This page follows an antibody Fv (paired VH and VL domains) against a bacterial Cu(I)-responsive transcriptional regulator. Every structure and every statement about binding below comes from computational prediction, not from measurement. Each step was tried on the best design so far, called the template.

Target sequence: MNIGQAATASGISAKMIRHYETIGLIEAADRTSSGYRVYTQKDVETLRFIRSSRDLGFQVDQIKALLALWRDRNRASSDVKKVALIHVEELEAKMRQLQDMADTLRHLAHNCHGDNRPDCPIIQELANSSSEKSYRPAPRKGELLHGKI

Starting design: VH: DVQLQESGPSLVKPSQTLSLTCSVTGDTKPDDDWSWIRKFPGNRLEYMGYVLDEGLKGYNPSLKSRISITRDTSKNQYYLDLNSVTTEDTATYYCANVENGYWGQGTLVTVSA VL: DIVLTQSPATLSVTPGNSVSLSCRASQSVSDDLHWYQQKSHESPRLLIKYASELASGIPSRFRGRGRGTRFRLSINSVETEDFGMYFCQQDEQTIDTFGGGTKLEIK

Co-folded model of the target and the binder:
Amino acid sequence: MNIGQAATASGISAKMIRHYETIGLIEAADRTSSGYRVYTQKDVETLRFIRSSRDLGFQVDQIKALLALWRDRNRASSDVKKVALIHVEELEAKMRQLQDMADTLRHLAHNCHGDNRPDCPIIQELANSSSEKSYRPAPRKGELLHGKI
Amino acid sequence: DVQLQESGPSLVKPSQTLSLTCSVTGDTKPDDDWSWIRKFPGNRLEYMGYVLDEGLKGYNPSLKSRISITRDTSKNQYYLDLNSVTTEDTATYYCANVENGYWGQGTLVTVSA
Amino acid sequence: DIVLTQSPATLSVTPGNSVSLSCRASQSVSDDLHWYQQKSHESPRLLIKYASELASGIPSRFRGRGRGTRFRLSINSVETEDFGMYFCQQDEQTIDTFGGGTKLEIK
């Protein structure tokens, strides 16, 4: 199939497919004796795997690792599980951060008069944060501290 | 169904920056690519460049020192900036998803003193 | 850059007759060649993608074919709404190029 048919079947644009070839995320497409690009059903399955991994929030380097594991007939399922669980921990940390931000703003909004008075806790908290860093220890993990990542 | 609409000035002075906005509405896909194309007097079309929703972009080498294409995914808008324009940049400017055949109506921009 | 050369520059035809338009690439573009129609004061309309695939909503009187560096667009039994400009476009490379166009006009 041509690149346009592969794009339709995978849900990845032709320009993105070419980019993935350029950065080595996928192998360059086979060519006919006349020099035309040919994509196989296996190529489409690879592209769909990439699309699904991106929908789960994996980065390009993680997707390269997952593709390598997917193609490795001698892979240990523990290696795949490890990559997935590290990513789950990253997603859960992000969820906690977003929840904390929402709770902070909700609390400040509850204490704000919402009228013409200049005194507003939302503005006070933003001003205090700019002059003094109110920091709690970052959630652990895996992503930051060295090493892993 | 996807609709694209270009907006921006119809007249720009030489040496200024031409700035256009493409507003996209309808059922878009996360991996869609968005391009800018212009049509010169005399019906010559030139592909200017593209941006993908994840921020990957590419520019026509003849424009690379002058062109910038950016996006705001929260507004579903795409922007063209073309610096240091001359009268040779007078054209009808289109935004498009070329792969799927969606084009804006086009906006004529005249560069004149 | 890949140069697309369209011929003829102008083609005059009586409605009901059939025509064929040519596009030649300076180097092979595989099947990454597409055809557009543009009428006065309208946006380009995609007719044919990947040399021979009819775009959605395009009448079957339009037909594309090509090999290597040589491509053709055929219109069987030209209708009055078919008059206008026709462009070929390639996207084999990351940056697309367009042909100079063929004007289809009433004879």
């Amino acid at each position: 199939m041509n690149i346009g048919q592969a794009a339709t079947a995978s849900g990845i644009s032709a320009k993105m497919i070419r980019h993935y070839e350029t950065i080595g995320l996928i192998e360059a497409a086979d060519r006919t004796s006349s020099g035309y690009r040919v994509y196989t059903q296996k190529d489409v399955e690879t592209l769909r795997f990439i699309r699904s991994s991106r929908d789960l929030g994996f980065q390009v380097d993680q997707i390269k690792a997952l593709l390598a594991l997917w193609r490795d007939r001698n892979r240990a399922s523990s290696d795949v599980k490890k990559v997935a669980l590290i990513h789950v921990e990253e997603l859960e940390a992000k969820m906690r951060q977003l929840q904390d931000m929402a709770d902070t703003l909700r609390h400040l909004a509850h204490n704000c008069h919402g009228d013409n008075r200049p005194d507003c806790p939302i503005i006070q908290e933003l001003a205090n944060s700019s002059s003094e860093k109110s920091y709690r220890p970052a959630p652990r993990k895996g992503e930051l501290l060295h090493g892993k990542i | 169904d996807v609709q694209l609409q270009e907006s921006g000035p119809s007249l720009v002075k030489p040496s200024q920056t031409l700035s256009l906005t493409c507003s996209v509405t309808g059922d878009t896909k996360p991996d869609d690519d968005w391009s800018w194309i212009r049509k010169f007097p005399g019906n010559r079309l030139e592909y200017m460049g593209y941006v993908l929703d994840e921020g990957l972009k590419g520019y026509n080498p003849s424009l690379k020192s002058r062109i910038s294409i950016t996006r705001d995914t929260s507004k579903n808008q795409y922007y063209l900036d073309l610096n240091s324009v001359t009268t040779e940049d007078t054209a009808t400017y289109y935004c498009a998803n070329v792969e799927n055949g969606y084009w804006g109506q086009g906006t004529l921009v005249t560069v004149s003193a | 850059d890949i140069v697309l050369t369209q011929s003829p520059a102008t083609l005059s035809v009586t409605p009901g007759n059939s025509v064929s338009l040519s596009c030649r690439a300076s180097q092979s573009v595989s099947d990454d060649l597409h055809w557009y129609q543009q009428k006065s004061h309208e946006s380009p309309r995609l007719l044919i993608k990947y040399a021979s695939e009819l775009a959605s909503g395009i009448p079957s009187r339009f037909r594309g074919r090509g090999r290597g560096t040589r491509f053709r667009l055929s219109i069987n039994s030209v209708e009055t709404e078919d008059f206008g400009m026709y462009f070929c476009q390639q996207d084999e490379q990351t940056i697309d190029t367009f042909g100079g166009g063929t004007k289809l006009e009433i004879k």

Binder residues carry the prefix H: (heavy chain) or L: (light chain) and are numbered sequentially along each chain, not by an antibody scheme. Residues without a prefix belong to the target. H1 to H3 and L1 to L3 are the binding loops.

The starting design sat on a strongly basic patch. Its heavy chain covered the helix around Lys15, Met16 and His19: H:Asp33 and H:Tyr50 packed on Lys15, H:Leu52 on Met16, and H:Leu56 on Met16 and His19. H:Asp31 and H:Glu54 formed salt bridges with Arg51 and Arg54, while H:Glu99 lay against Ser13 and Ala14. The light chain brought more acids, with L:Asp32, L:Asp91, L:Glu92 and L:Asp96 paired with Arg18, Arg31, Arg37 and Lys15. L:Tyr50 rested on Ile3 and Gly4, and L:Ser30 on Tyr36.

## Step 1: H1 and H2

The swaps were H:p.Asp31Leu/H:p.Leu52Pro/H:p.Glu54Asp. H:Asp31 had a salt bridge with Arg51 and a hydrogen bond from its backbone to Ser13; H:Leu52 packed on Met16; H:Glu54 packed on Arg54 and formed a salt bridge with it.

When introduced into this binder, the trio was predicted to impair binding to the target, so the template stayed as it was. The model did not settle on a dependable placement, so no new contacts can be read. Losing the charge at H:31, which had faced an arginine, may have contributed.

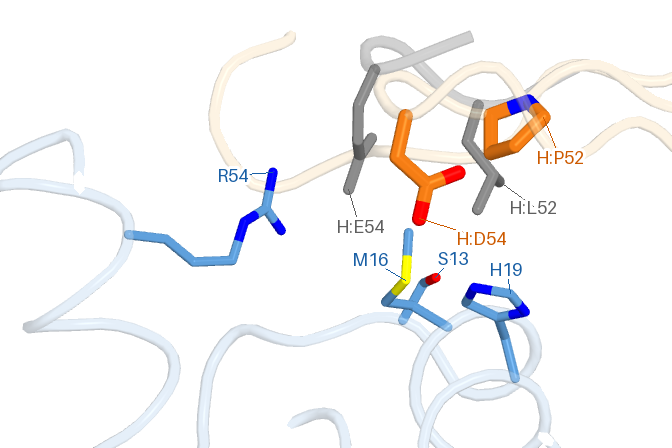
H:p.Leu52Pro and H:p.Glu54Asp laid onto the earlier design's pose near Ser13, Met16, His19 and Arg54, with old side chains gray, new ones orange and target residues blue. Here and below, any dashes link polar atoms that lie close in one sampled model; the text goes by what most predictions agree on, which may be fewer bonds.

## Step 2: L1 and L3

The swaps were L:p.Asp32Asn/L:p.Glu92Lys/L:p.Asp96Gln. All three old residues formed salt bridges: L:Asp32 with Arg18 and Arg37, L:Glu92 with Arg31 and Arg37, and L:Asp96 with Lys15.

Computed for this variant: weaker binding to the target. The template was kept. The variant's position was too uncertain to assign contacts. The likely reason is charge, since two acids became neutral and a third became a lysine facing arginines.

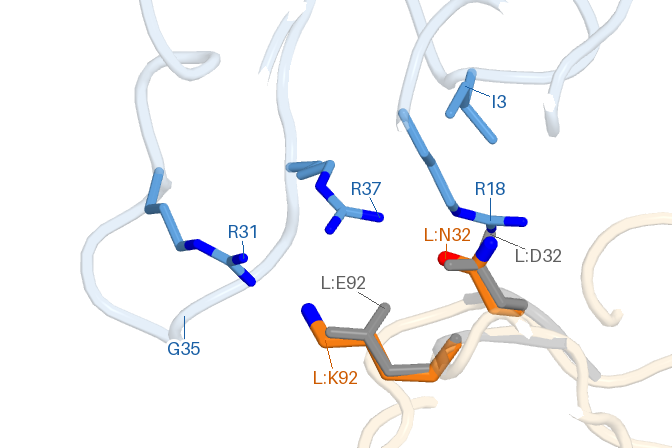
L:p.Asp32Asn and L:p.Glu92Lys laid onto the earlier design's pose, with Ile3, Arg18, Arg31, Gly35 and Arg37.

## Step 3: H1, L1 and L3

The swaps were H:p.Asp33Glu/L:p.Ser30Trp/L:p.Asp96Ser. H:Asp33 packed on Lys15. L:Ser30 packed on Tyr36, and its side chain hydrogen-bonded to the backbone of Arg37. L:Asp96 held its salt bridge with Lys15.

Of the two, the template and this variant, the better binder of the target was predicted to be the template, by a wide margin. Nothing was carried forward. With no trustworthy docked arrangement, the swaps cannot be separated, though a bulky tryptophan in place of a small serine may have crowded the Tyr36 contact.

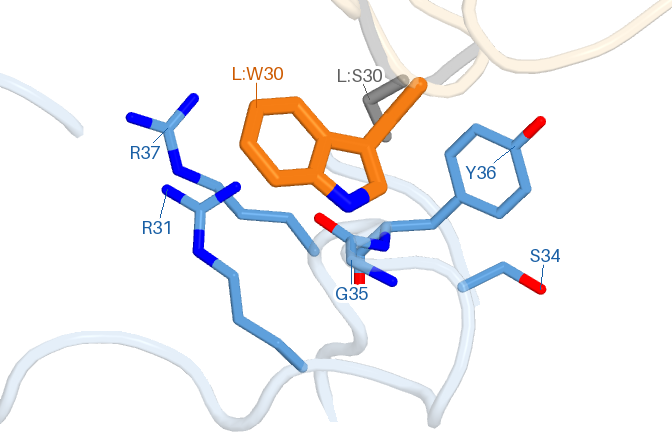
L:p.Ser30Trp laid onto the earlier design's pose, with Arg31, Ser34, Gly35, Tyr36 and Arg37.

## Step 4: H2 and L2

The swaps were H:p.Leu52His/L:p.Tyr50Asn. H:Leu52 packed on Met16, and L:Tyr50 on Ile3 and Gly4.

The pair was predicted to have about no effect on binding, and the template was left unchanged. H:His52 still packed on Met16, but L:Asn50 only grazed Asn2, Gly4 and Gln5. H:Asp33 gained a hydrogen bond to Ser13, while H:Asp31 lost its backbone bond to that residue, H:Glu99 its packing on Ala14, and L:Ser30 its bond to the Arg37 backbone. Histidine is probably large enough to keep Met16 covered.

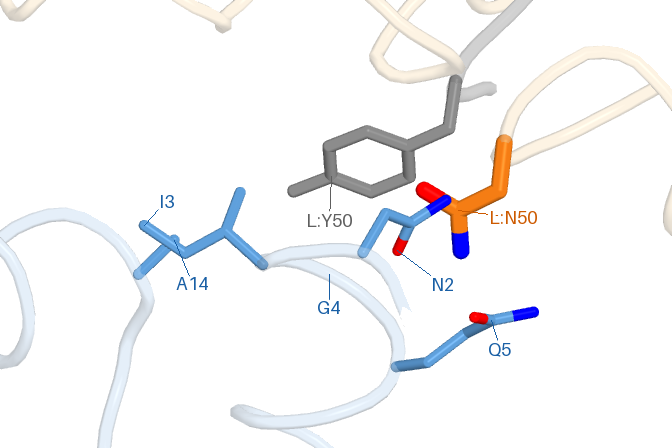
L:p.Tyr50Asn beside Asn2, Ile3, Gly4, Gln5 and Ala14.

## Step 5: H1

A single swap, H:p.Asp33Ala, replaced an aspartate that packed on Lys15.

If I had to sum up the prediction for H:p.Asp33Ala in a word, it'd be better. It became part of the template. H:Ala33 still packed on Lys15, so the listed contacts do not explain the gain. As the only change, though, it can take the credit.

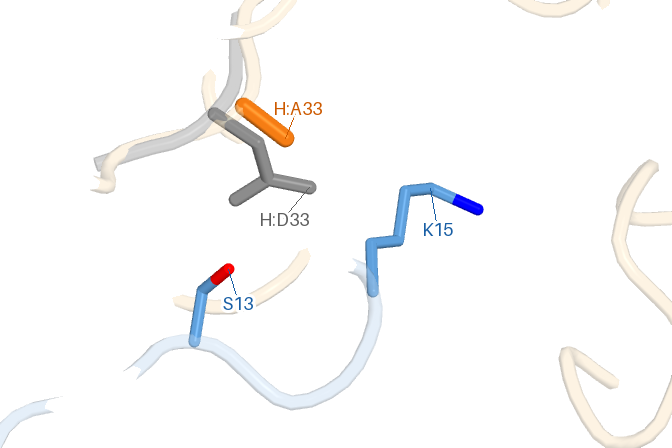
H:p.Asp33Ala beside Ser13 and Lys15.

## Step 6: H2, L1 and L3

The swaps were H:p.Leu52Val/L:p.Asp32Gly/L:p.Asp96His. H:Leu52 packed on Met16, L:Asp32 bridged Arg18 and Arg37, and L:Asp96 bridged Lys15.

Record for this variant. Predicted outcome: loss of affinity. The template stood. H:Val52 made only slight contact with Met16, L:Gly32 had no lasting contact, and L:His96 hydrogen-bonded to Lys15. The whole pose shifted, and H:Asp31 lost its salt bridge with Arg54, H:Glu54 its packing on Met16, and L:Glu53 its hydrogen bond to Asn2. Glycine has no side chain to replace the lost acid, which is one plausible cause among the three changes.

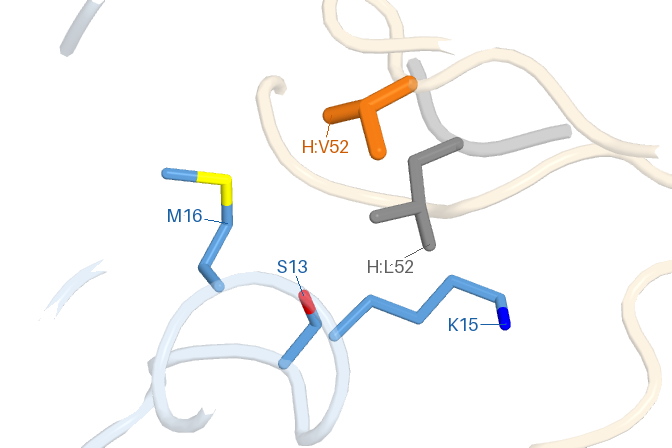
H:p.Leu52Val beside Ser13, Lys15 and Met16.

## Step 7: H3 and L3

The swaps were H:p.Glu99Val/L:p.Asp91Gln. H:Glu99 packed on Ser13 and Ala14, with its side chain hydrogen-bonded to the backbone of Ala14. L:Asp91 formed a salt bridge with Arg18, plus a hydrogen bond from its own backbone.

When introduced into this binder, the pair was predicted to impair binding to the target, and the template was retained. No reliable interface emerged for the variant. Valine cannot hydrogen-bond through its side chain and glutamine carries no charge, so either loss could have mattered.

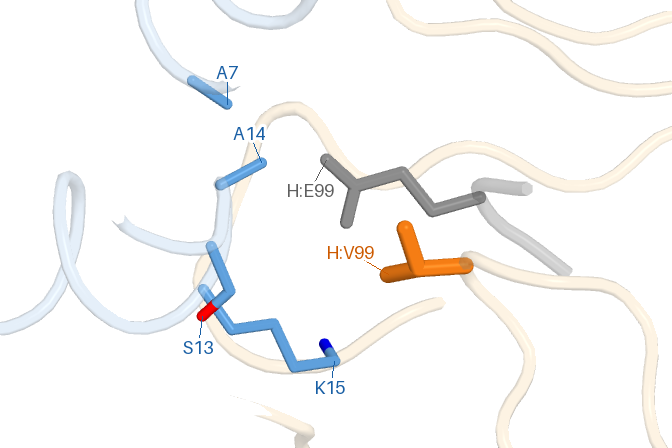
H:p.Glu99Val beside Ala7, Ser13, Ala14 and Lys15.

## Step 8: H2, L1 and L2

The swaps were H:p.Leu52Gly/L:p.Asp31Gly/L:p.Tyr50Phe. H:Leu52 packed on Met16, L:Asp31 lightly touched Asn2 and Tyr36, and L:Tyr50 packed on Asn2, Ile3 and Gly4.

Computed for this variant: weaker binding to the target. The template did not change. H:Gly52 made no lasting contact, L:Gly31 only brushed Tyr36, and L:Phe50 kept Ile3 and Gly4 but not Asn2. H:Asp53 gained packing and a salt bridge at Arg54, and H:Leu56 gained packing on Met16, which H:Glu54 lost. The bare glycine at H:52 probably left Met16 less well covered, but the swaps were not separated.

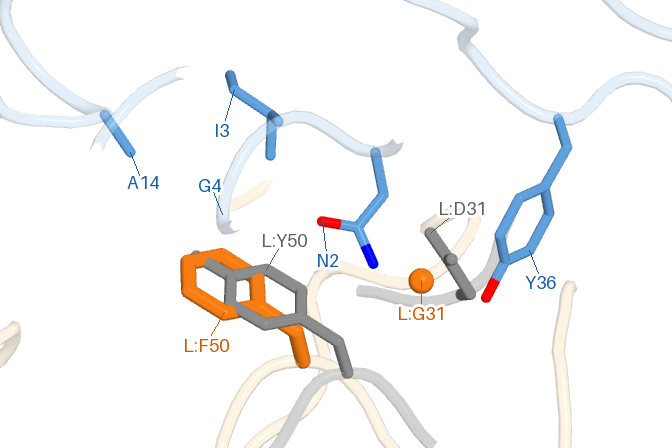
L:p.Tyr50Phe and L:p.Asp31Gly beside Asn2, Ile3, Gly4, Ala14 and Tyr36.

## Step 9: L2

L:p.Tyr50Asn was tried alone. The tyrosine packed on Asn2, Ile3 and Gly4.

Of the two, the template and the L:p.Tyr50Asn variant, the better binder of the target was predicted to be the template, which remained in place. L:Asn50 made no lasting contact. H:Tyr47 and H:Tyr50 gained hydrogen bonds to Lys15 and His19, and H:Leu52 packed on His19, but the salt bridges from H:Asp31 to Arg54 and L:Asp32 to Arg37 disappeared, as did the L:Glu53 bond to Asn2. Asparagine is smaller and lacks an aromatic ring, a likely reason for the lost packing. The same swap had looked neutral in step 4, but on an earlier template and beside H:His52.

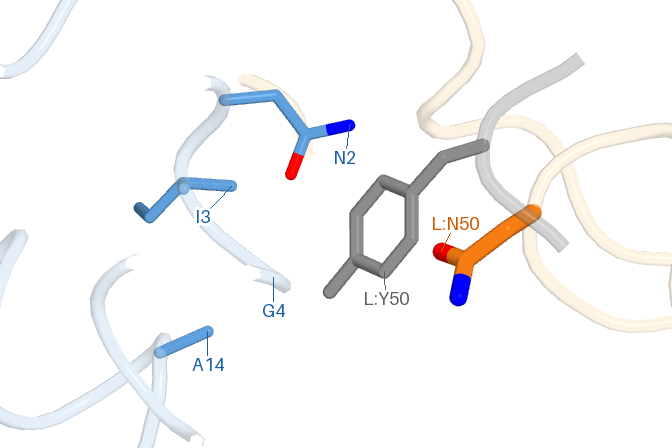
L:p.Tyr50Asn beside Asn2, Ile3, Gly4 and Ala14.

## Step 10: H2

The swaps were H:p.Leu52Ile/H:p.Glu54Asp. H:Leu52 packed on Met16; H:Glu54 packed on Met16 and Arg54 and formed a salt bridge with Arg54.

The pair was predicted to have about no effect on binding, so neither swap was adopted. H:Ile52 still packed on Met16, and H:Asp54 kept the salt bridge but not the packing. Both swaps were conservative in size or charge, which fits the small response.

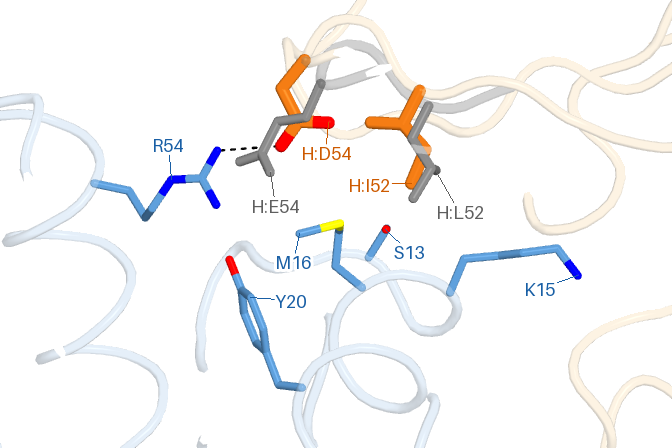
H:p.Glu54Asp and H:p.Leu52Ile beside Ser13, Lys15, Met16, Tyr20 and Arg54.

## Step 11: L2 and L3

The swaps were L:p.Glu53Phe/L:p.Asp91Arg. L:Glu53 hydrogen-bonded to Asn2 and Gln5; L:Asp91 had its salt bridge and backbone hydrogen bond to Arg18.

If I had to sum up the prediction for this pair in a word, it'd be worse. The template carried on unaltered. L:Phe53 and L:Arg91 kept only faint contacts, the first with Asn2 and Gln5, the second with Lys15 and Arg18. L:Asp31 gained packing on Asn2, while L:Asp32 lost its salt bridge with Arg37. An arginine placed near Lys15 and Arg18 would be expected to repel them.

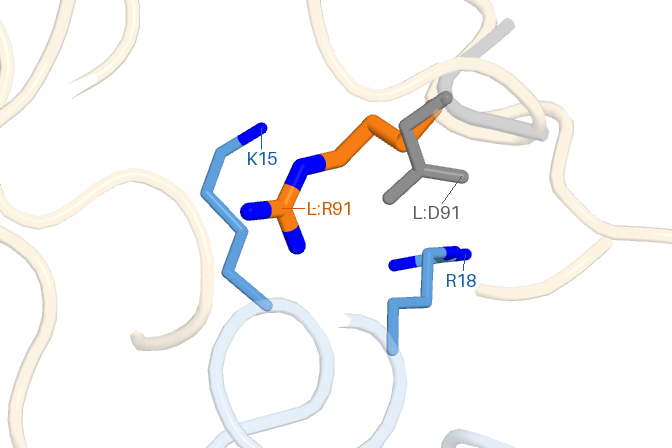
L:p.Asp91Arg beside Lys15 and Arg18.

## Step 12: H2, L2 and L3

The swaps were H:p.Leu52Ala/L:p.Tyr50Pro/L:p.Asp91Leu. The old residues packed on Met16 (H:Leu52), packed on Asn2, Ile3 and Gly4 (L:Tyr50), and paired with Arg18 (L:Asp91).

Record for this variant. Predicted outcome: loss of affinity. The template was not replaced. The predicted placement was too unsure to describe new contacts. Leucine cannot form the salt bridge that aspartate made, but the other two swaps may have contributed as much.

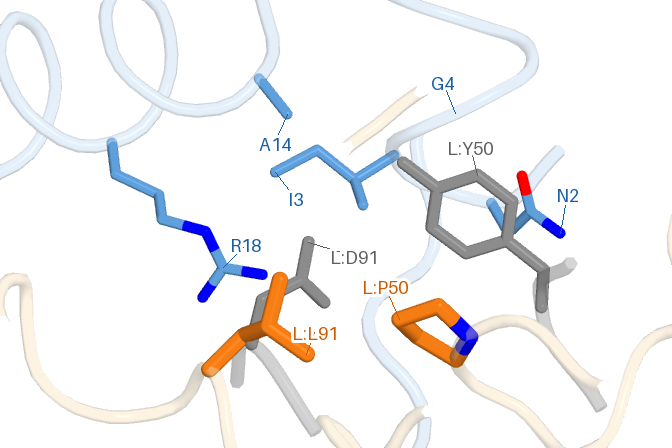
L:p.Tyr50Pro and L:p.Asp91Leu beside Asn2, Ile3, Gly4, Ala14 and Arg18.

## Step 13: H2

H:p.Glu54Gly was a single swap, removing a side chain that packed on Met16 and Arg54 and formed a salt bridge with Arg54.

When introduced into this binder, H:p.Glu54Gly was predicted to have about no effect on binding to the target. The glutamate stayed in the template. H:Gly54 merely skimmed Lys148 and Ile149. The lost salt bridge seems to have been worth little here, perhaps because it was exposed to water.

## Step 14: L1, L2 and L3

The swaps were L:p.Asp32Tyr/L:p.Tyr50Arg/L:p.Asp96Tyr. L:Asp32 bridged Arg18 and Arg37, L:Tyr50 packed on Asn2, Ile3 and Gly4, and L:Asp96 bridged Lys15.

Computed for this variant: much weaker binding to the target. The template was untouched. Once more the interface could not be resolved with confidence. Two acids were lost and a positive charge was added opposite a basic surface, which probably weighed heavily.

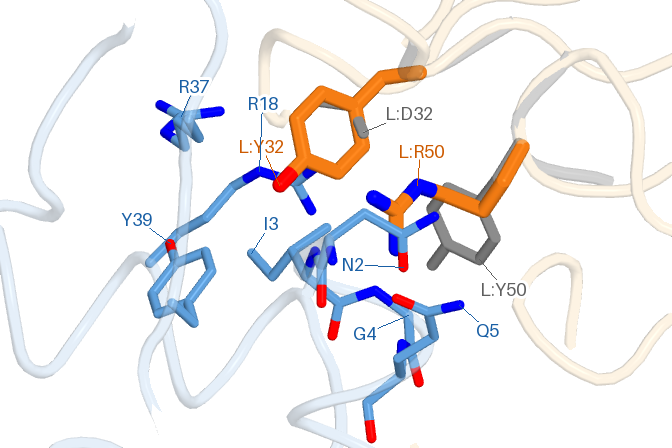
L:p.Tyr50Arg and L:p.Asp32Tyr laid onto the earlier design's pose, with Asn2, Ile3, Gly4, Gln5, Arg18, Arg37 and Tyr39.

## Step 15: H1, H2 and L1

The swaps were H:p.Asp31Trp/H:p.Leu56Trp/L:p.Ser30Asp. H:Asp31 formed a salt bridge with Arg54 and a backbone hydrogen bond to Ser13, H:Leu56 packed on His19, and L:Ser30 packed on Tyr36.

Of the two, the template and this variant, the better binder of the target was predicted to be the variant. All three swaps were carried forward. H:Trp31 kept a backbone hydrogen bond with Ser13 and packed on Arg51 and Arg54; H:Trp56 packed on His19; L:Asp30 packed on Tyr36 and hydrogen-bonded to the Arg37 backbone. H:Leu52 gained packing on His19 and L:Asp31 on Asn2, at the cost of L:Tyr50 packing on Asn2, the L:Glu53 bond to Asn2 and the L:Thr94 backbone bond to Lys15. Large aromatic rings pack well on arginine side chains, which may explain part of the gain.

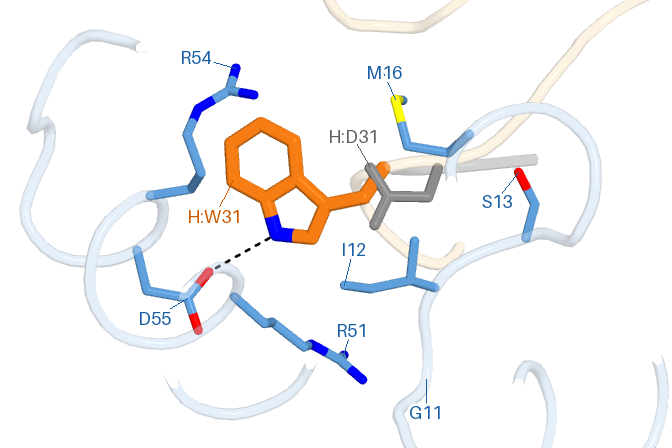
H:p.Asp31Trp beside Gly11, Ile12, Ser13, Met16, Arg51, Arg54 and Asp55.

## Step 16: H2 and L3

The swaps were H:p.Asp53Gln/H:p.Trp56Met/L:p.Glu92Lys. H:Asp53 barely reached Met16, H:Trp56 packed on His19, and L:Glu92 formed a salt bridge with Arg37.

The trio was predicted to weaken binding, and the template held. H:Gln53 hydrogen-bonded to Arg54, H:Met56 still packed on His19, and L:Lys92 only grazed Arg18. The pose shifted: H:Asp32 packed on Ser13, L:Asp30 formed a salt bridge with Arg31, and L:Tyr50 packed on Asn2, while H:Leu52 left His19, L:Asp30 lost the Arg37 backbone and L:Asp31 lost its bond to Asn2. Reversing the charge at L:92 is a likely contributor.

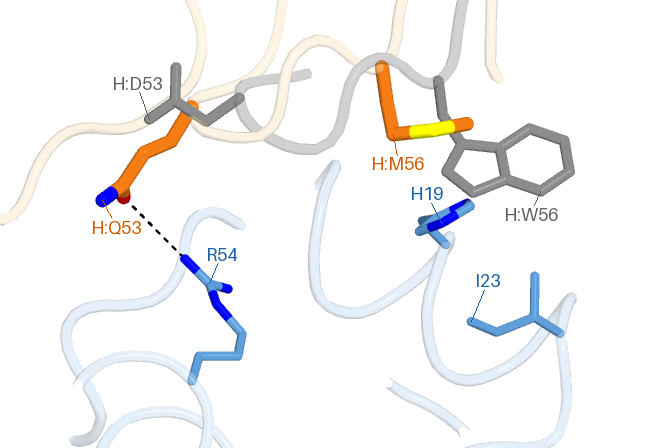
H:p.Trp56Met and H:p.Asp53Gln beside His19, Ile23 and Arg54.

## Step 17: H1 and H2

The swaps were H:p.Lys29Ser/H:p.Asp53Gln. H:Lys29 had no lasting target contact, and H:Asp53 barely reached Met16.

If I had to sum up the prediction for this pair in a word, it'd be better. Both swaps entered the template. H:Ser29 also made no lasting contact, but H:Gln53 packed on Met16. H:Trp31 added packing on Ile12 and Tyr20, and H:Glu99 a side-chain hydrogen bond to the Lys15 backbone; H:Glu54 lost its packing on Met16 and L:Asp91 its salt bridge with Arg18. Glutamine's longer, uncharged side chain may suit Met16 better than aspartate, though the share due to each swap is unknown.

## The final design

The step 17 variant was the overall best, predicted to bind far better than the starting design, with moderate confidence in its interface. It carried H:p.Lys29Ser/H:p.Asp31Trp/H:p.Asp33Ala/H:p.Asp53Gln/H:p.Leu56Trp/L:p.Ser30Asp.

Final design: VH: DVQLQESGPSLVKPSQTLSLTCSVTGDTSPWDAWSWIRKFPGNRLEYMGYVLQEGWKGYNPSLKSRISITRDTSKNQYYLDLNSVTTEDTATYYCANVENGYWGQGTLVTVSA VL: DIVLTQSPATLSVTPGNSVSLSCRASQSVDDDLHWYQQKSHESPRLLIKYASELASGIPSRFRGRGRGTRFRLSINSVETEDFGMYFCQQDEQTIDTFGGGTKLEIK

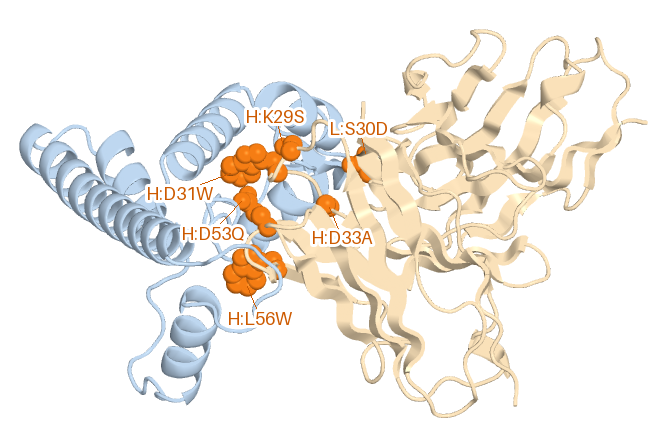
The whole final complex, with the target pale blue, the binder pale orange and the side chains that differ from the start shown as orange spheres.

## What this target wants from a binder

The predictions favored a heavy chain that covers the Lys15 to His19 helix and reaches Arg51 and Arg54. At H:31 and H:56, tryptophan came in with a winning group, packing on the arginines and His19 respectively; neither was tested alone. H:33 favored a small, uncharged alanine, the clearest single gain. H:52 favored a side chain big enough to cover Met16: isoleucine and histidine appeared in neutral pairs, while valine, alanine, glycine and proline appeared only in losing groups. H:53 remains open, since glutamine featured in both a losing and a winning set. H:54 was tolerant, even of glycine. H:Glu99 is worth keeping for its bonds to the target backbone, although its one replacement was tested alongside another swap.

On the light chain, the predictions favored acids facing the basic patch, at L:32, L:91, L:92 and L:96. Every replacement there fell in a losing group, though none was tested alone. L:30 accepted aspartate in a winning group, while tryptophan fell in a badly losing one. L:50 favored tyrosine on Ile3 and Gly4; asparagine alone cost predicted binding on the improved template.

The main thing to avoid is added positive charge on the light chain's contact face: lysine at L:92 and arginine at L:91 or L:50 appeared only in losing groups. Stripping away several acids at once also fared poorly.